A binder for this site on glutamyl-tRNA amidotransferase from Pseudomonadota has to cover exposed hydrophobic side chains on several helices and an adjoining loop, with charged groups close by. Shielding the nonpolar surface from water is generally favorable, but any polar group covered along with it needs a new partner. All structures and binding effects described here come from computation, and none is a laboratory measurement.

Target sequence: MHHQSERIELDDGAVSSIVEKLIKQRKDSISQFQTAGRDDLVAVEQAELVVLQAYLPEQLSSAEVEAAVTAAIAESGATSAKDMGKVMGLLKARLAGRADMGQVSTLIKTQLAG

Starting design, a 74-residue minibinder: SIRKFRRILNKIPSDLMRRLLYIVRDMDERGISERGIVYRVREELNDAGIGRLFSDVQIEILVLYLLRIARRNR

A model of the two together, with the target as the first chain:
Amino acid sequence: MHHQSERIELDDGAVSSIVEKLIKQRKDSISQFQTAGRDDLVAVEQAELVVLQAYLPEQLSSAEVEAAVTAAIAESGATSAKDMGKVMGLLKARLAGRADMGQVSTLIKTQLAG
Amino acid sequence: SIRKFRRILNKIPSDLMRRLLYIVRDMDERGISERGIVYRVREELNDAGIGRLFSDVQIEILVLYLLRIARRNR
Repeated sequence: MHHQSERIELDDGAVSSIVEKLIKQRKDSISQFQTAGRDDLVAVEQAELVVLQAYLPEQLSSAEVEAAVTAAIAESGATSAKDMGKVMGLLKARLAGRADMGQVSTLIKTQLAG
Repeated sequence: SIRKFRRILNKIPSDLMRRLLYIVRDMDERGISERGIVYRVREELNDAGIGRLFSDVQIEILVLYLLRIARRNR
């Protein structure tokens, strides 16, 4: 009698890592197809990118993202746009795919400009 | 999230999932590309009558997950 021990156990970290790898592959393909003038293929890759992003961890609300940006600026001692890299580094680690990093970048610029 | 992927996996009978793992392991050991493995897994799901339940992206995630399992014991 065969043992049922071969059921596949799911690992959240492994799934997230796979999704991030596939996202990177799509972004690389988009860059290559854009350079080749193949907008038809870019559109295909972009649609797949949207599907992949739905597998990412639950996203932070806009208020949670703003609070994290404010905290990172305070903790880093950032005072101007030259400190952008320092603040982005902290937030990448803390937000870990739970926020749109383009939105984060915009928020940092806005808060440091004032 | 893992919850969405678990729903997809639950649509695959346990005996079929075991067969897919053996196929993926065998093809990987023979040096067949990830694209070739994805194609073969889609064919197996189609032959089992459940291929329409899975998007191309979902099959790619499944294959890469099965590859991680196949390689973990090395």

At the outset, the binder engages the target mainly through its first and fourth helices. Every swap below is in the binder. Each mutant is built on, and compared with, the best design so far, called the baseline.

## Mutant 1: Three polar contacts

S1N/E34T/E60Y ranks worse than the starting design. In the baseline, binder Ser1 makes a backbone hydrogen bond with target Tyr55, while the binder's Glu34 and Glu60 form salt bridges with the target's Lys21 and Arg26. Threonine and tyrosine carry no charge, so losing those pairings is a plausible cause. The mutant cannot be placed reliably on the target, however, and its new contacts are unknown.

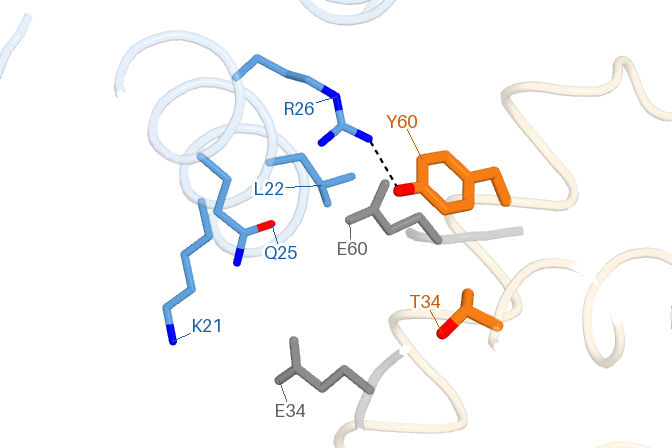
Close-up of E60Y and E34T near target Lys21, Leu22, Gln25 and Arg26, with old side chains in gray, new ones in orange and target residues in blue. Only one of the repeated predictions is pictured each time, with dashes for its possible hydrogen bonds; the text goes by what most predictions agree on, which may be fewer bonds.

## Mutant 2: Helices 1 and 4

K4F/E60T/I61M is predicted to diminish binding. In the baseline, binder Lys4 hydrogen-bonds to the backbone of target Ala54, and binder Ile61 rests against target Leu52 and Tyr55. Phenylalanine has no side-chain donor, methionine is more flexible than isoleucine, and threonine lacks the charge of binder Glu60. Any of these could matter, and no dependable model of the complex emerges to separate them.

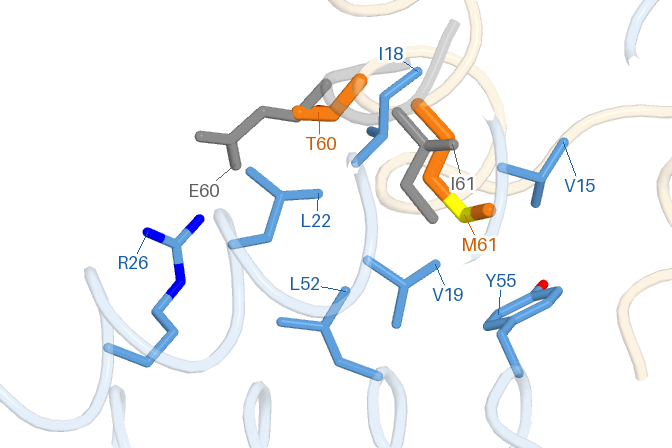
Close-up of I61M and E60T, with target residues including Leu22, Arg26, Leu52 and Tyr55.

## Mutant 3: Around the target's loop

The next mutant, I2Y/R6I/R68Q, ranks worse. The binder's original Ile2 and Arg6 both lie against target Leu10, and its Arg68 reaches target Ala14, Ser17 and Ile18. A bulkier ring at position 2 or shorter side chains at 6 and 68 might spoil that fit, but the mutant's binding geometry is too uncertain to tell.

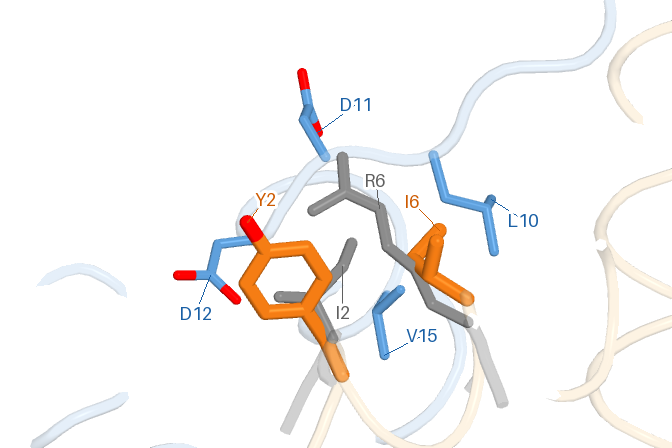
Close-up of I2Y and R6I beside target Leu10, Asp11, Asp12 and Val15.

## Mutant 4: A hydroxyl on helix 4

Y65F on its own is predicted to be damaging. Binder Tyr65 sets its ring against target Ile8, Leu10 and Ile18 and hydrogen-bonds to the backbone of target Glu9. Phenylalanine lacks only the hydroxyl, which suggests that this bond helps hold the loop against the binder, although the mutant's own placement is unresolved.

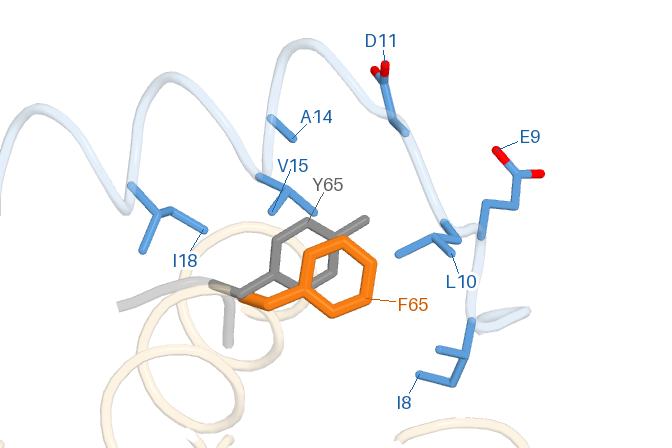
Close-up of Y65F, with target residues including Ile8, Glu9, Leu10 and Ile18.

## Mutant 5: The start of helix 4

V57A is predicted to boost binding and becomes the baseline. Like the valine, binder Ala57 contacts target Glu48, Val51 and Leu52, and its backbone now also hydrogen-bonds to Glu48. Binder Ser55 gains a hydrogen bond to that same glutamate, and binder Ile61 reaches target Val19, though binder Ile2 loses touch with target Val15.

The smaller side chain probably lets the end of the helix settle closer. The first backbone NH groups of a helix have no partners within it, which makes them well suited to a carboxylate.

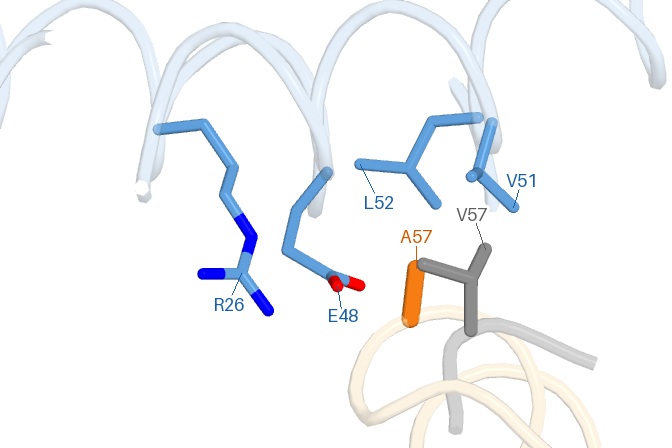
Close-up of V57A with target Arg26, Glu48, Val51 and Leu52.

## Mutant 6: Positions 4, 58 and 68

K4A/Q58E/R68Y ranks better, and all three swaps are carried forward. Binder Ala4 still touches target Tyr55. Binder Glu58 keeps the glutamine's contacts with target Val51 and Tyr55, including the hydrogen bond to the tyrosine, for which a carboxylate is a good acceptor. In this baseline, binder Arg68 contacts only target Ala14, whereas Tyr68 also lies against target Asp11 and hydrogen-bonds to it. That is the most visible change, but the gain belongs to the set.

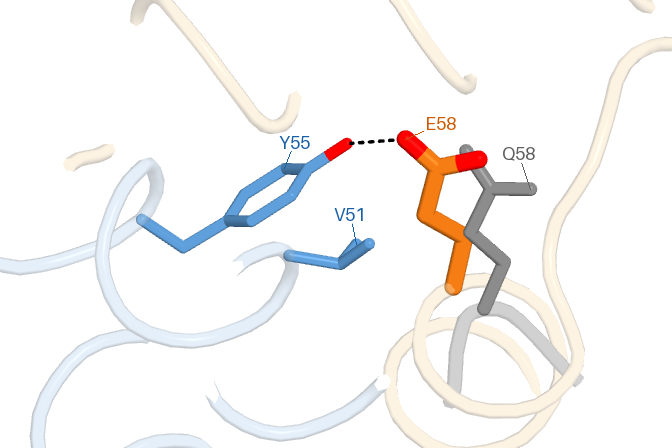
Close-up of Q58E with target Val51 and Tyr55.

## Mutant 7: Positions 14 and 60

With S14N/E60V, the design ranks far worse. Binder Ser14 only grazes target Met1, and asparagine makes no lasting contact there. Binder Val60 still touches target Leu22 but cannot pair with target Arg26, and the salt bridge from binder Glu34 to target Lys21 also disappears. The lost charge pairing is the likelier cause, though E60V is not tested alone.

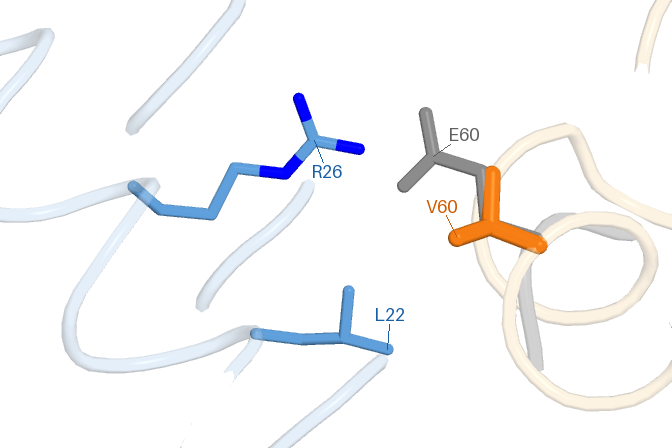
Close-up of E60V with target Leu22 and Arg26.

## Mutant 8: Two serines and a glutamate

S14T/S55N/E60F is predicted to diminish binding sharply. Binder position 14 is peripheral, but the other swaps replace the binder's Ser55, which hydrogen-bonds to target Glu48, and its Glu60, the partner of target Arg26. Disturbing both polar anchors could explain the drop. No trustworthy arrangement of the complex is found, so this is an inference from the old contacts only.

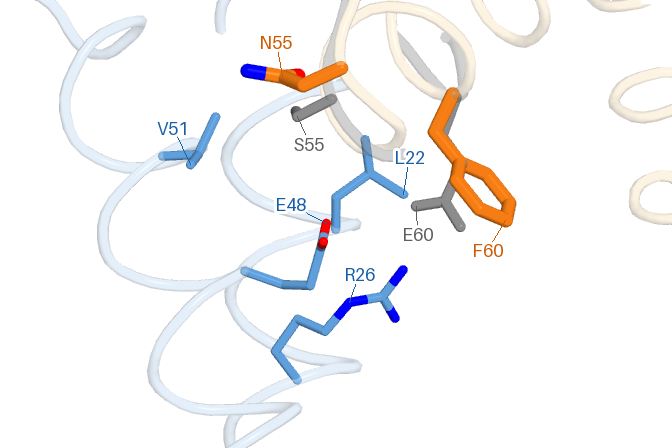
Close-up of E60F and S55N with target Leu22, Arg26, Glu48 and Val51.

## Mutant 9: Two isoleucines

I8L/I61L is predicted to be advantageous, and the pair enters the baseline. Binder Leu8 stays against target Tyr55. Binder Leu61 keeps target Val19 and Tyr55 while trading Leu52 for Ile18. Elsewhere, binder Phe5 reaches target Tyr55, and binder Ser1 adds a backbone hydrogen bond with target Ala54. These changes come with the loss of binder Glu34's salt bridge to target Lys21 and binder Ala57's contact with target Val51.

Leucine has the same volume as isoleucine but branches farther from the backbone and favors helices more. A better fit of shape is a reasonable explanation, without singling out either swap.

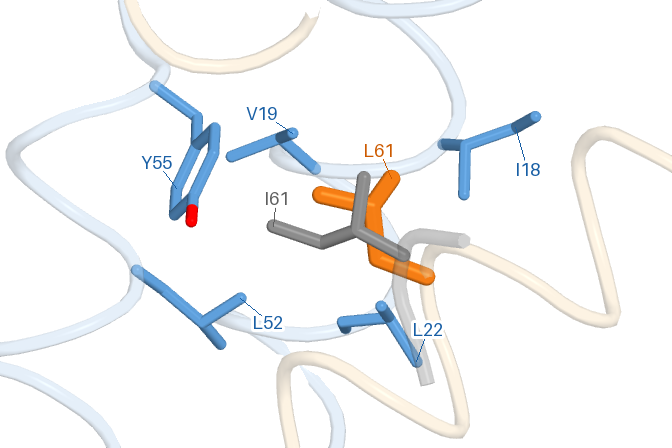
Close-up of I61L with target Ile18, Val19, Leu22, Leu52 and Tyr55.

## Mutant 10: Positions 2, 14 and 65

I2F/S14T/Y65F ranks worse than the new baseline. Binder Phe2 retains target Asp12 and Val15 but loses Leu10, and binder Thr14 has no stable partner. By now, binder Tyr65 hydrogen-bonds to the target backbone at both Glu9 and Asp11. Phe65 remains among the target's Ile8, Leu10 and Val15 but can make neither bond, which may account for much of the decline.

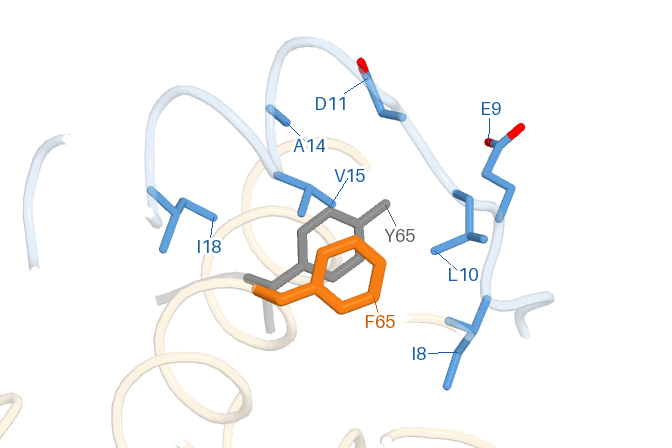
Close-up of Y65F in the triple mutant, with target residues including Ile8, Glu9, Asp11 and Val15.

## Mutant 11: Position 65 alone

Y65F, tested alone on this baseline, is predicted to diminish binding. The binder's ring again exchanges target Ile18 for Leu10 and loses its hydrogen bonds to the loop, while binder Leu61 picks up target Leu22. This swap is therefore enough to lower the ranking. Hydrophobic contact apparently cannot replace a hydroxyl that satisfies the target's backbone.

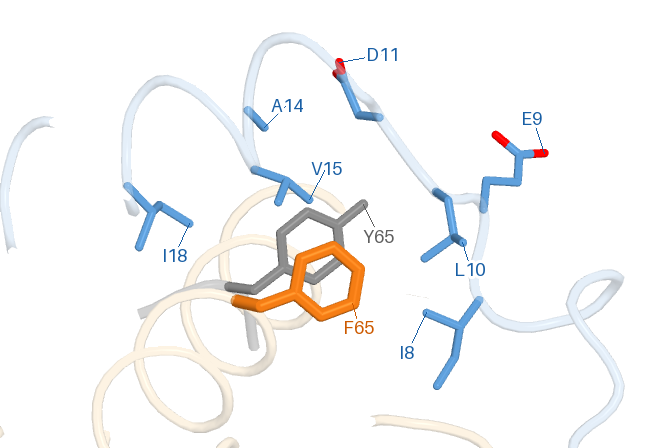
Close-up of Y65F as a single swap, with target residues including Glu9, Leu10, Asp11 and Ile18.

## Mutant 12: The middle of helix 4

The pair L61I/L64E is predicted to be damaging. Binder Ile61 returns to target Leu52 and gives up Ile18. Binder Glu64 keeps the leucine's contact with target Ile18 and forms a salt bridge with Lys21, but no longer covers Leu22. An exposed salt bridge may be poor compensation for lost hydrophobic packing, although the two swaps cannot be weighed separately.

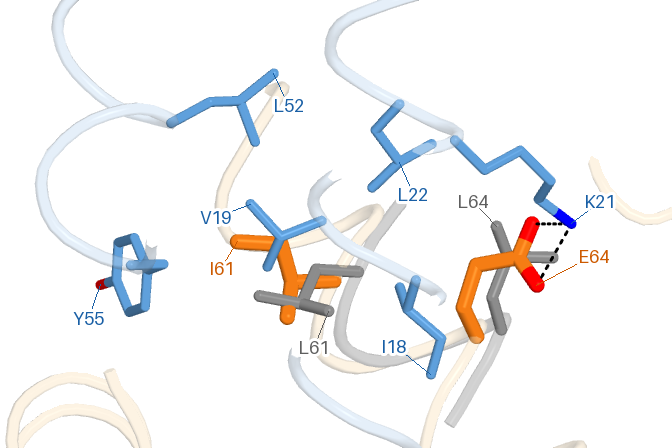
Close-up of L61I and L64E, with target residues including Ile18, Lys21, Leu22 and Leu52.

## Mutant 13: A ring at position 57

A57Y ranks far worse. Binder Ala57 sits against target Glu48 and Leu52, with its backbone bonded to the glutamate. The tyrosine mutant has no well-defined position on the target, so a clash can only be inferred. Still, alanine ranks above both valine and tyrosine, consistent with there being very little room here.

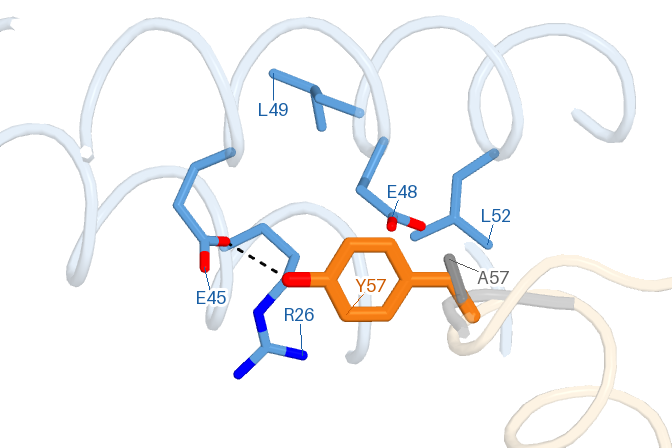
Close-up of A57Y with target Arg26, Glu45, Glu48, Leu49 and Leu52.

## Mutant 14: Three conservative swaps

For R6K/L8I/Y65F, the prediction is greatly diminished binding. Binder Lys6 and Ile8 keep their respective contacts with target Leu10 and Tyr55, while binder Phe65 again lacks the hydrogen bonds to the loop. Binder Phe5 loses target Tyr55, and binder Glu34 regains its salt bridge with target Lys21. The drop exceeds that of Y65F alone, suggesting an added cost from one or both helix 1 swaps, perhaps through looser packing around target Tyr55.

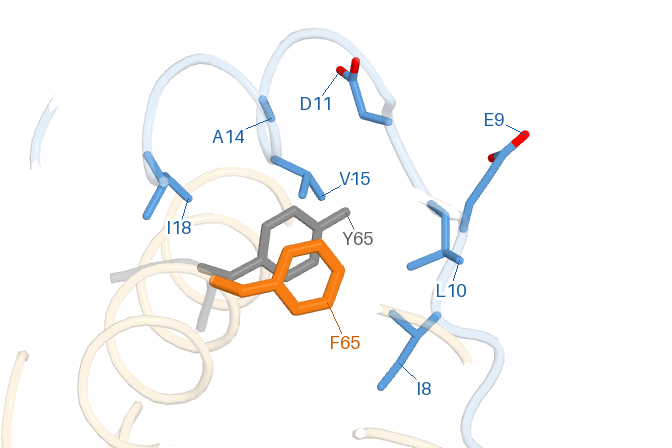
Close-up of Y65F in this triple mutant, with target residues including Ile8, Glu9, Leu10 and Asp11.

## Mutant 15: Position 66

L66F is predicted to be tolerated, ranking about level with the baseline, which is kept. Binder Leu66 only brushes target Ile8, and phenylalanine makes no consistent target contact, though binder Leu21 now touches that isoleucine. Position 66 seems to contribute little to the interface.

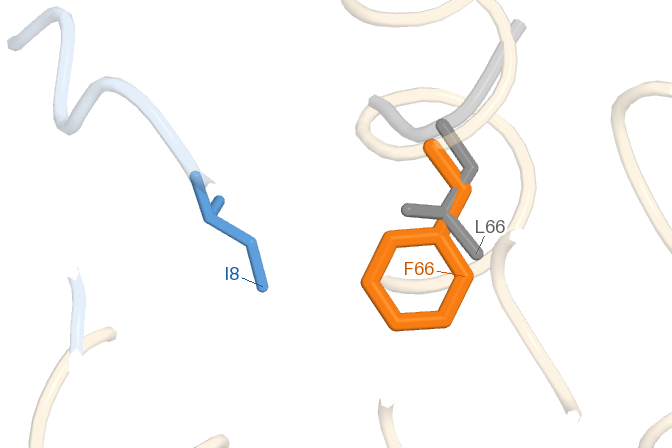
Close-up of L66F with target Ile8.

## Mutant 16: Position 4

A4V leaves the ranking essentially unchanged and is not carried forward. Binder Val4 keeps the alanine's contact with target Tyr55 and adds Ala54. There appears to be room for a slightly larger group, but the extra contact brings no predicted benefit.

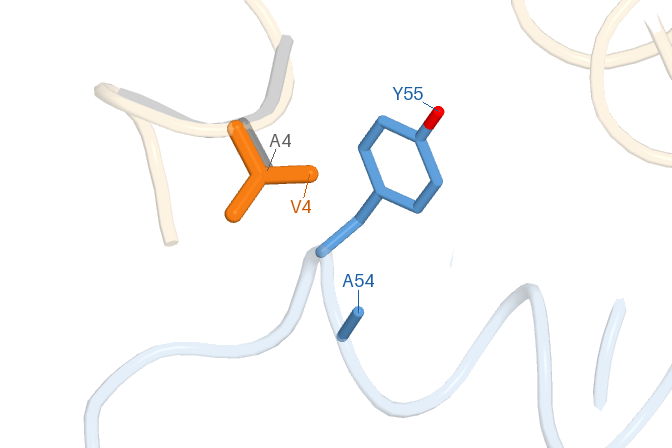
Close-up of A4V with target Ala54 and Tyr55.

## Mutant 17: Both ends of helix 4

E58N/Y68A ranks far worse. Binder Asn58 still hydrogen-bonds to target Tyr55 but loses the packing against it and Val51. Binder Ala68 gives up target Asp11 and Ala14 and touches Leu10 instead. The whole binder shifts, and its Ile2, Phe5 and Arg6 all leave target Leu10. New contacts, including a salt bridge from binder Arg6 to target Asp12, do not compensate. The longer side chains may brace the helix, though their separate roles remain unknown.

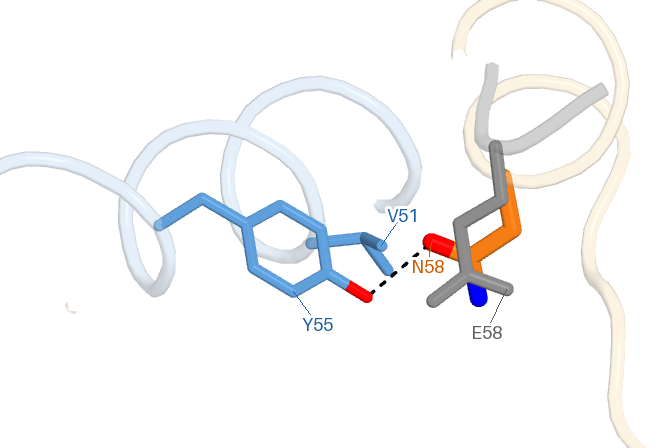
Close-up of E58N with target Val51 and Tyr55.

## The final design

The best design overall is mutant 9, which carries K4A/I8L/V57A/Q58E/I61L/R68Y. It ranks far better than the starting design, and its interface is predicted with confidence.

Final sequence: SIRAFRRLLNKIPSDLMRRLLYIVRDMDERGISERGIVYRVREELNDAGIGRLFSDAEIELLVLYLLYIARRNR

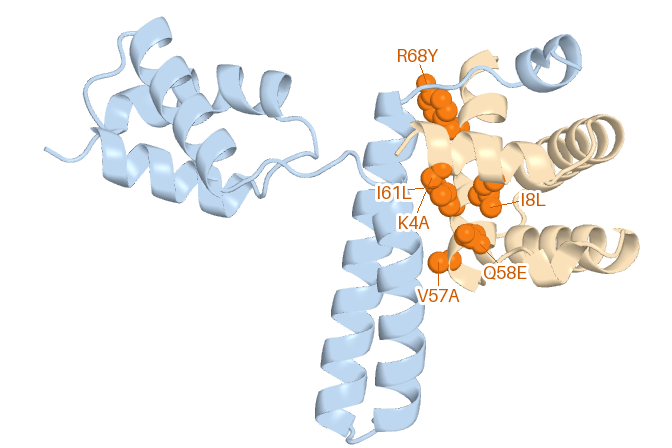
The whole final complex, with the target in pale blue, the binder in pale orange and side chains that differ from the start as orange spheres.

## What this target wants

The predictions favor a hydrophobic center with well-placed polar anchors. Binder Ile2, Phe5, Leu8, Leu61 and Leu64 together cover the target's Leu10, Val15, Ile18, Val19, Leu22 and Tyr55. The leucines at binder positions 8 and 61 are favored over isoleucines as a pair.

Single swaps give the clearest evidence for two binder positions. Position 57 calls for a small residue, alanine among those tried, so that its backbone and neighboring Ser55 can reach target Glu48. Position 65 calls for tyrosine, whose hydroxyl bonds to the target's loop backbone. Combined swaps also support binder Glu60 opposite target Arg26, binder Glu58 against target Tyr55, and binder Tyr68 at target Asp11. Binder positions 4 and 66 accept the modest enlargements tried.

Within the binder, the predictions argue against bulk at 57, phenylalanine at 65 and, less conclusively, a neutral residue at 60, a charge at 64 or shortening 58 and 68 together. One possible liability remains untested: binder Asp56 lies close to the like charge of target Glu48.